The target was a DUF1748-domain-containing protein from saccharomyceta.

Target sequence: MIGRLAHIGFDLVLISGFLAGVKRATGVQPNLDLIENKDVRNYTGKFLGLGEQVLDSSAAFLGSSQFFTRK

Starting minibinder: SIPELIKALEGILKAIEKIIELLKNGDVDEAKKEIRKTIKENADGSEPIQYLLMFLANTEAELDDPDKSIEAIIMRLIIMRDILKVTIIQIKNN

Modelled complex:
């Protein structure tokens, strides 16, 4: 469980880093809505949306605990 | 350069497609060999390439995890495959 979650978390970070690196190198921000396969497009959206939900929940939690995490 | 980046992305895309098929066939050792070959061949790549290599390194590490799900690994490889396809097309069209 912990190992699988860590691998998933790493993949989310690394995909995000790749996209940011592409934008830095080329000025292009890829539009993932153009993925042709509907099922793959939906899975990609769910996978990246899961990462966004985790980050949003972490930010909300960290905001309420600001005395401990900003340091 | 952008032409060099495109060439590297296309090479990594082909490697990921091969890795997916190897894993679907149960050929885990061959998939790991392809991962390591891809990392070695692209080690001098630019920043976006380095993120792809780290993604592949994480995939290889997960294949060694006794609690791994091969199907979950394949799904994340499919996600990266199609992100690459779209990225290459949009860089070429820019």
């Amino acid at each position: 469980m912990i190992g699988r979650l860590a691998h998933i978390g790493f993949d989310l970070v690394l995909i995000s880093g790749f996209l940011a690196g592409v934008k830095r190198a080329t000025g292009v921000q890829p539009n993932l809505d153009l993925i042709e396969n509907k099922d793959v497009r939906n899975y990609t959206g769910k996978f990246l949306g899961l990462g966004e939900q985790v980050l949003d929940s972490s930010a909300a939690f960290l905001g309420s605990s600001q005395f401990f995490t900003r340091k | 350069s952008i032409p060099e980046l495109i060439k590297a992305l296309e090479g990594i895309l082909k490697a990921i497609e091969k890795i997916i098929e190897l894993l679907k066939n149960g050929d885990v050792d061959e998939a790991k060999k392809e991962i390591r070959k891809t990392i070695k061949e692209n080690a001098d790549g630019s920043e976006p390439i380095q993120y792809l290599l780290m993604f592949l390194a994480n995939t290889e590490a997960e294949l060694d995890d006794p609690d791994k799900s091969i199907e979950a690994i394949i799904m994340r490889l499919i996600i990266m495959r199609d992100i690459l396809k779209v990225t290459i097309i949009q860089i070429k069209n820019n």

All structures and effects described here were computed rather than measured, with each outcome based on a prediction model's assessment of the interface.

## Trial 1: Pro48

The variant changing binder proline 48 to alanine was predicted to bind about as tightly as the starting design. In helix 3, alanine kept proline's contacts with target Phe18, Gly21 and Val22 but lost Ala25, suggesting that the ring added little. The replacement was not kept.

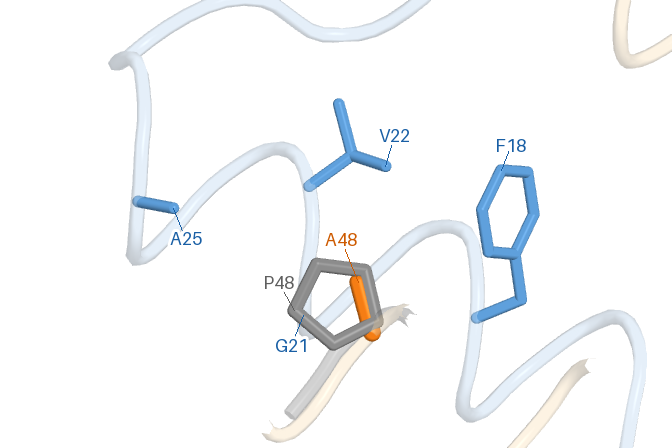
Proline 48 to alanine, with the old side chain gray, the new one orange, and target Phe18, Gly21, Val22 and Ala25 blue. In every panel, a dashed line is a polar contact in that particular model; a bond that most other predictions lack is treated as absent in the text.

## Trial 2: Pro48 and Leu52

The outcome of changing proline 48 to alanine and leucine 52 to alanine was a predicted gain in binding. Both helix 3 alanines touched target Phe18, which binder Met80 now reached too, while binder Phe55 lost target Leu14. Since Ala48 alone had been neutral, trimming residue 52 probably helped, perhaps by letting the helices settle around the aromatic ring. This became the best design so far.

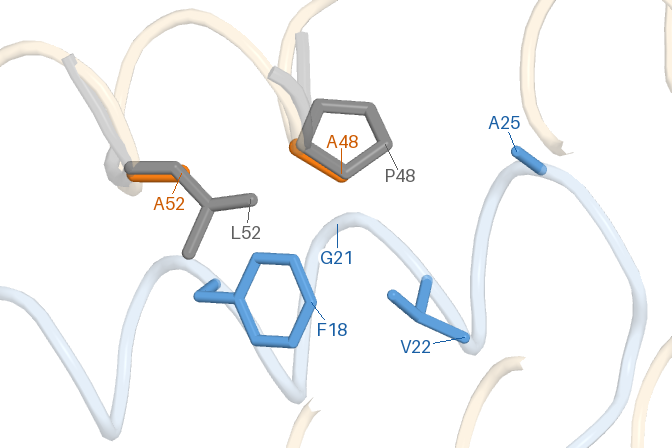
Proline 48 to alanine and leucine 52 to alanine, with target Phe18, Gly21, Val22 and Ala25.

## Trial 3: Glu62

Changing glutamate 62 to aspartate sharply reduced predicted binding. Glutamate had rested against target His7 from helix 3, but aspartate, one carbon shorter, hardly reached it. Hydrogen bonds from binder Asn58 to the target's His7 backbone and from the binder's Asp67 backbone to target Arg4 also disappeared. With charge unchanged, reach seemed to matter, and Glu62 stayed.

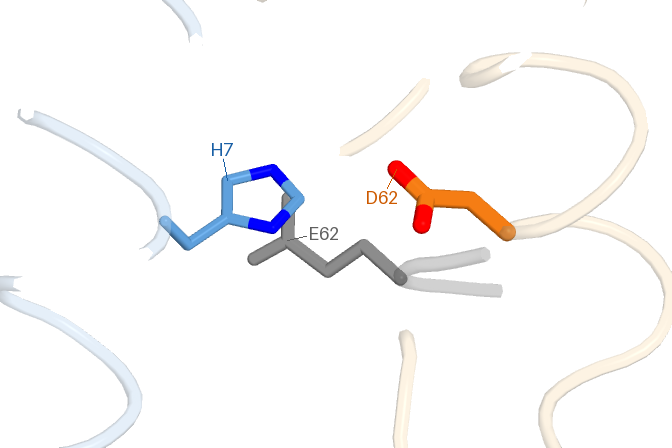
Glutamate 62 to aspartate, beside target His7.

## Trial 4: Asn58, Arg76, Leu84 and Asn94

On this prediction, changing asparagine 58 to aspartate, arginine 76 to phenylalanine, leucine 84 to methionine and asparagine 94 to aspartate made binding weaker. Target Asp11 lost its hydrogen bond from binder Asn58 and its salt bridge with binder Arg76, and faced a new negative charge at 58. The other two replacements preserved contacts with target Phe18 and Val28. Stranding Asp11 was a plausible cause, though not isolated, and the set was dropped.

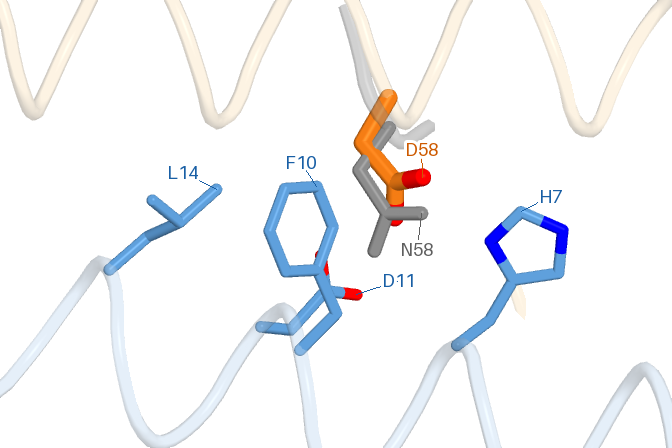
Asparagine 58 to aspartate, with target His7, Phe10, Asp11 and Leu14.

## Trial 5: Ile79

The isoleucine 79 to methionine variant was predicted to bind more tightly than the best design so far. Both side chains lay against target Tyr43, Thr44 and Phe47 from helix 4, but flexible, unbranched methionine may have fitted that patch better. Nearby, binder Met80 gained target Ile15, while binder Arg76 lost target Ile8. Met79 was carried forward.

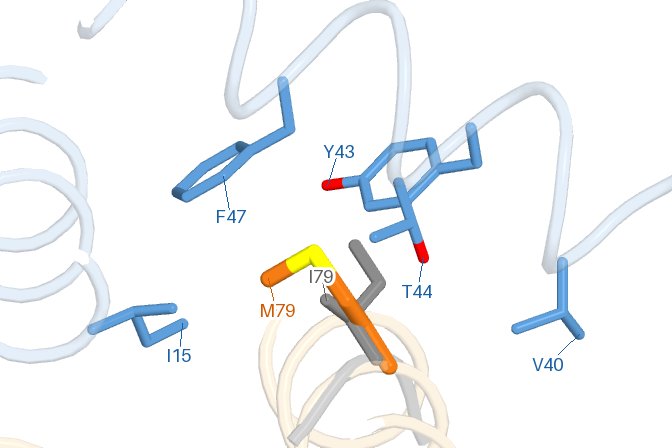
Isoleucine 79 to methionine, with target Ile15, Val40, Tyr43, Thr44 and Phe47.

## Trial 6: Leu13

The outcome of changing leucine 13 to lysine was no real change in modelled binding. Neither residue made lasting contact with the target from helix 1. A salt bridge appeared elsewhere, between binder Lys85 and target Glu36, without evident benefit. Leu13 stayed.

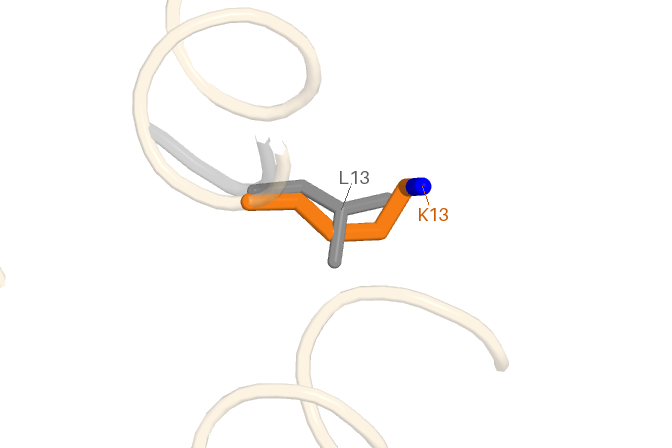
Leucine 13 to lysine, with no target residue close enough to draw.

## Trial 7: Pro66 and Ile83

Together, proline 66 to valine and isoleucine 83 to histidine greatly reduced predicted binding. Loop position 66 had no steady target contact either way. In helix 4, Ile83 had nestled against target Phe18, Leu32 and Thr44, whereas histidine met Ile15 instead. A polar ring probably suited this largely hydrophobic site poorly, although neither replacement was tested alone. Both were discarded.

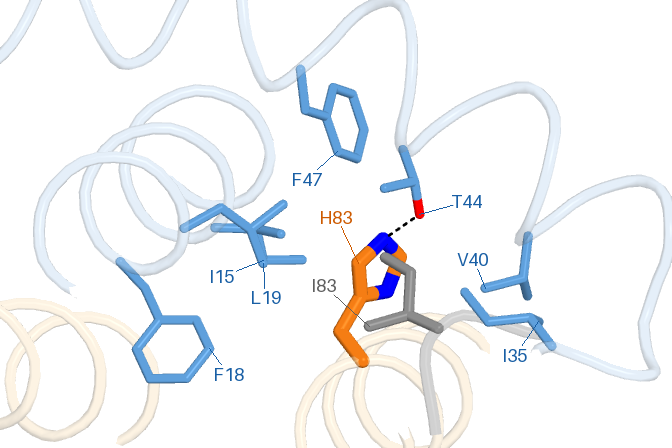
Isoleucine 83 to histidine, with target Ile15, Phe18, Leu19, Ile35, Val40, Thr44 and Phe47.

## Trial 8: Tyr51 and Ala61

In the prediction, changing tyrosine 51 to asparagine and alanine 61 to serine made little difference to binding. In helix 3, the smaller Asn51 lost target Leu14 but held Gly17 and Phe18, while residue 61 only grazed target His7 in either form. Neither was adopted here.

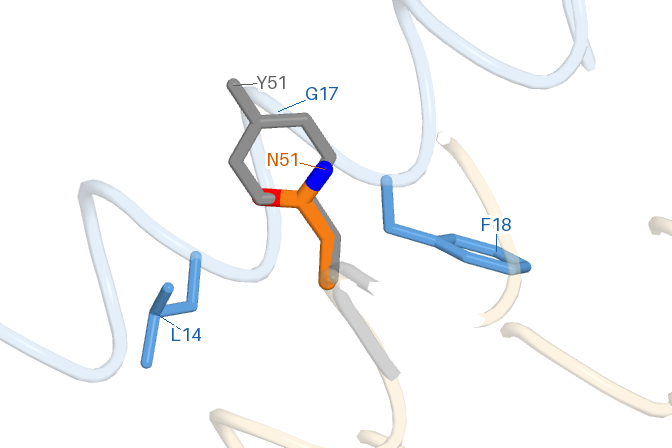
Tyrosine 51 to asparagine, with target Leu14, Gly17 and Phe18.

## Trial 9: Tyr51

The variant with only tyrosine 51 to asparagine was predicted to bind about as tightly as the best design so far. Contact with target Leu14 again vanished, while binder Arg76 and Ile83 picked up target Ile8 and Ile15, respectively. The aromatic ring appeared dispensable, but the best design so far was unchanged.

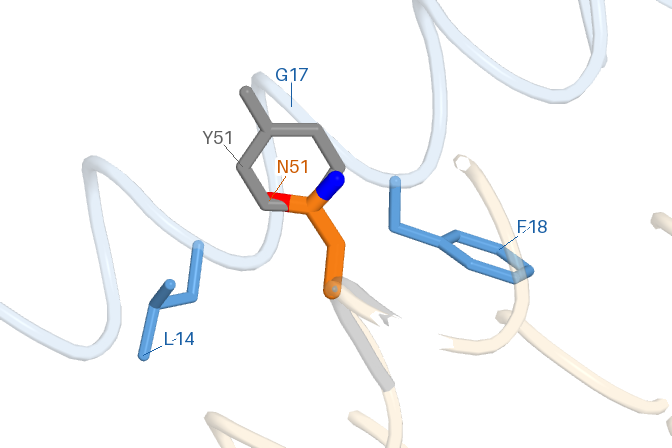
Tyrosine 51 to asparagine, beside target Leu14, Gly17 and Phe18.

## Trial 10: Tyr51, Arg76, Met79 and Asn94

The outcome of changing tyrosine 51 to aspartate, arginine 76 to isoleucine, methionine 79 to phenylalanine and asparagine 94 to aspartate was a large predicted loss of binding. Binder Ile76 touched target Asp11 but could not form a salt bridge. The rigid ring at 79 traded target Tyr43, Thr44 and Phe47 for Leu12, Ile15 and Val40. Binder Asp51 lost target Leu14, and binder Asn58 lost its hydrogen bonds to target His7, while residue 94 kept its contact. Several of these shifts could have contributed, and the set was dropped.

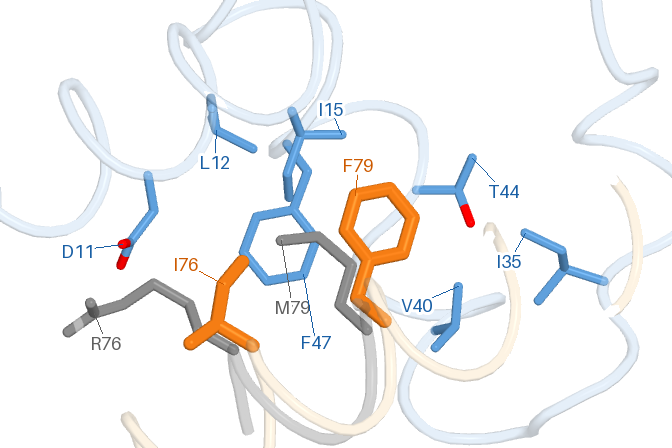
Methionine 79 to phenylalanine and arginine 76 to isoleucine, with target Asp11, Leu12, Ile15, Ile35, Val40, Thr44 and Phe47.

## Trial 11: Lys68, Ile78, Ile83 and Leu84

What lysine 68 to glutamine, isoleucine 78 to arginine, isoleucine 83 to leucine and leucine 84 to phenylalanine did was cut predicted binding steeply. Loop residue 68 made fuller contact with target Arg4, but residue 78 nearly let go of target Val40. Binder Leu83 kept target Leu32 and gained Ile15, yet lost Phe18 and Thr44. The bulkier residue 84 still touched target Phe18, while binder Ala52 no longer did. Altered shape around that ring may have contributed. None was kept.

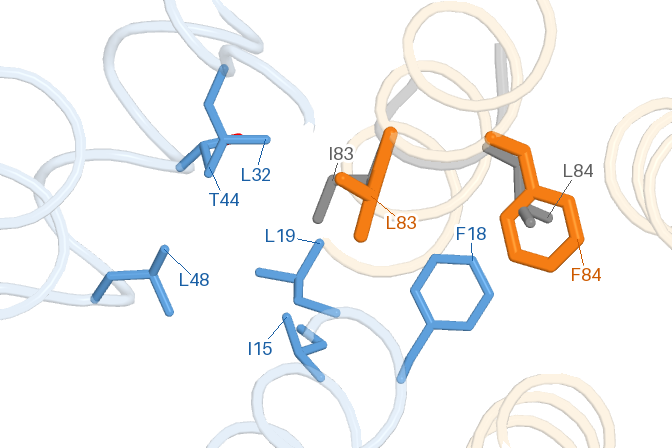
Isoleucine 83 to leucine and leucine 84 to phenylalanine, with target Ile15, Phe18, Leu19, Leu32, Thr44 and Leu48.

## Trial 12: Tyr51, Ala57, Asp65 and Ile89

On this prediction, changing tyrosine 51 to asparagine, alanine 57 to glycine, aspartate 65 to glutamate and isoleucine 89 to phenylalanine made binding stronger. In the binder's loop, Glu65 kept aspartate's hydrogen bond to target His7 and also leaned against that residue. Binder Asn51, previously neutral, again gave up target Leu14, and positions 57 and 89 had no steady target contact. Glutamate's extra reach was a possible explanation, but no variant isolated it. All four entered the best design so far.

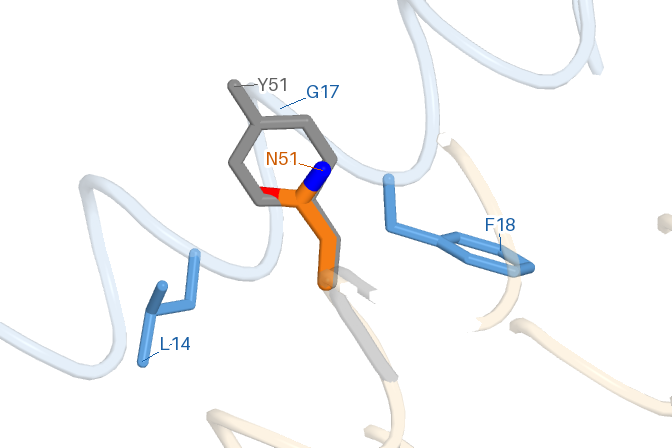
Tyrosine 51 to asparagine, near target Leu14, Gly17 and Phe18.

## Trial 13: Lys68 and Met75

The variant combining lysine 68 to glutamate and methionine 75 to alanine was predicted to bind less tightly than the best design so far. Residue 68 lost its faint contact with target Arg4. In helix 4, Met75 had lain against target Tyr43, which alanine scarcely reached. Losing that hydrophobic cover may have contributed, and the pair was rejected.

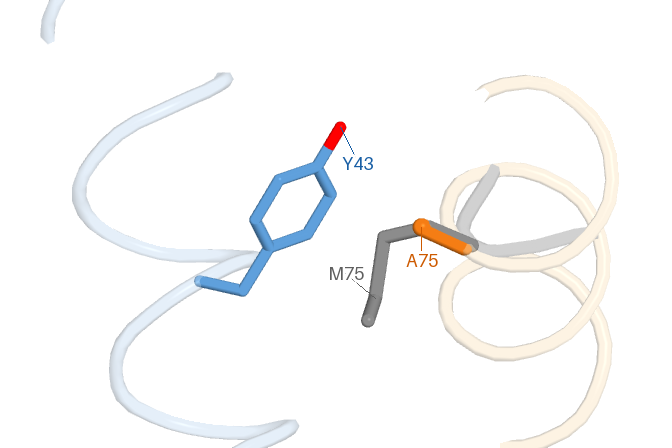
Methionine 75 to alanine, beside target Tyr43.

## Trial 14: Glu47, Glu62, Glu65 and Ile83

The outcome of changing glutamate 47 to glutamine, glutamate 62 to alanine, glutamate 65 to lysine and isoleucine 83 to arginine was a large loss of modelled binding. The variant could not be placed reliably on the target, so its contacts were unknown. The old residues had supplied a salt bridge to target Arg24, contacts with target His7 and packing around target Phe18. Disturbing all three areas, including putting a charge in a greasy site, probably cost too much. Nothing was carried forward.

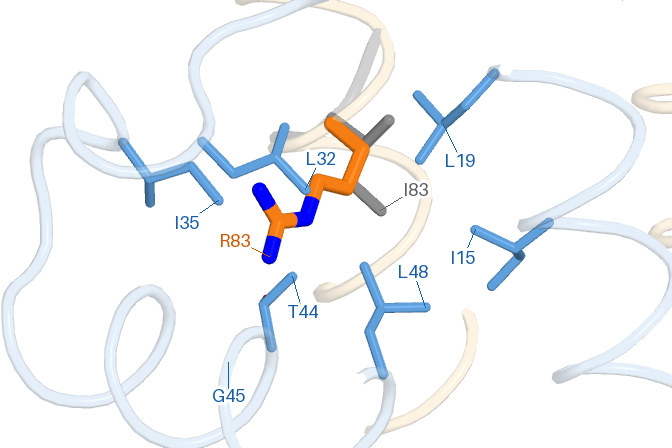
Isoleucine 83 to arginine, with the variant laid onto the earlier design's pose, among target Ile15, Leu19, Leu32, Ile35, Thr44, Gly45 and Leu48.

## Trial 15: Ser46

Changing serine 46 to glycine basically left predicted binding as it was. This loop position made no lasting target contact with or without its side chain, and serine stayed.

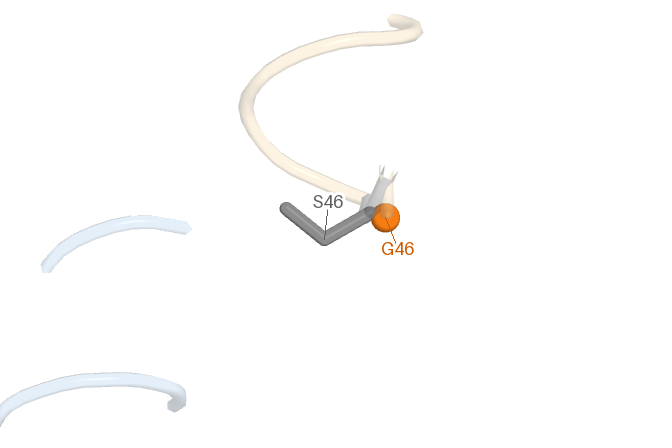
Serine 46 to glycine, with no target residue near enough to show.

## Trial 16: Lys33 and Ala61

In the prediction, lysine 33 to arginine and alanine 61 to serine made no real difference to binding. Position 33 in helix 2 remained off the interface, and residue 61 still only brushed target His7. Binder Glu65 lost its packing against that histidine without clear cost, a reason not to overrate that contact. Neither replacement was kept.

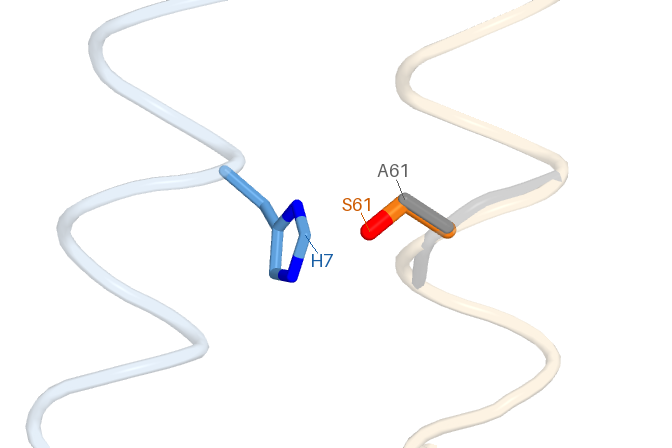
Alanine 61 to serine, beside target His7.

## Trial 17: Glu17 and Ser46

The variant with glutamate 17 to threonine and serine 46 to glycine was predicted to bind about as tightly as the best design so far. Neither the helix 1 position nor the loop position engaged the target steadily, before or after, and the pair was left out.

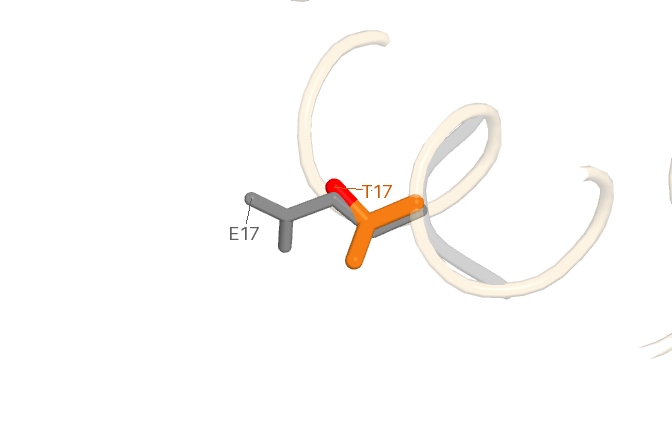
Glutamate 17 to threonine, with no target residue close enough to draw.

## What the target wants

The overall best design came from trial 12 and was predicted to bind far better than the start, with a confidently modelled interface. It carried Ala48, Asn51, Ala52, Gly57, Glu65, Met79 and Phe89.

Final sequence: SIPELIKALEGILKAIEKIIELLKNGDVDEAKKEIRKTIKENADGSEAIQNALMFLGNTEAELDEPDKSIEAIIMRLIMMRDILKVTIFQIKNN

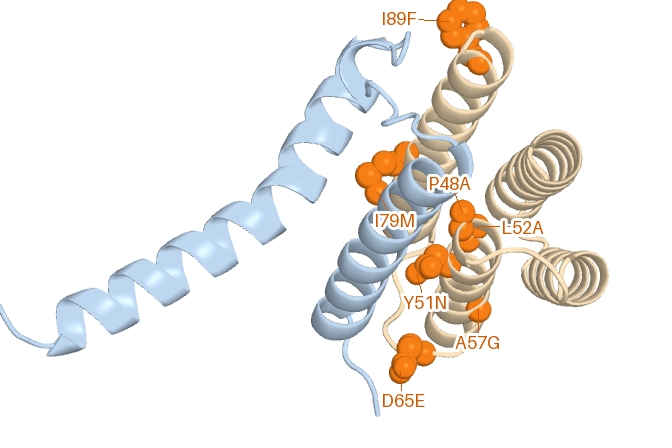
The final complex, with the target pale blue, the binder pale orange and side chains that differ from the start as orange spheres.

The predictions favored a closely fitted hydrophobic face on binder helices 3 and 4. Around target Phe18, that meant small residues at 48 and 52 together, with isoleucine at 83. Against target Tyr43, it meant long, flexible methionines at 75 and 79, the latter also reaching target Thr44 and Phe47.

At the polar end, they favored binder Asn58 and Arg76 as hydrogen-bond and salt-bridge partners for target Asp11, and a full-length glutamate at 62 to reach target His7. The case for binder Glu65 was less certain. Position 51 did not need an aromatic ring, and replacements at 13, 17, 33, 46 and 61 made little difference.

The predictions argued against shortening binder Glu62. On the evidence of combined replacements, they also argued against removing the partners of target Asp11, trimming binder Met75, placing a rigid ring at 79 or replacing binder Ile83, where every variant tried fared far worse.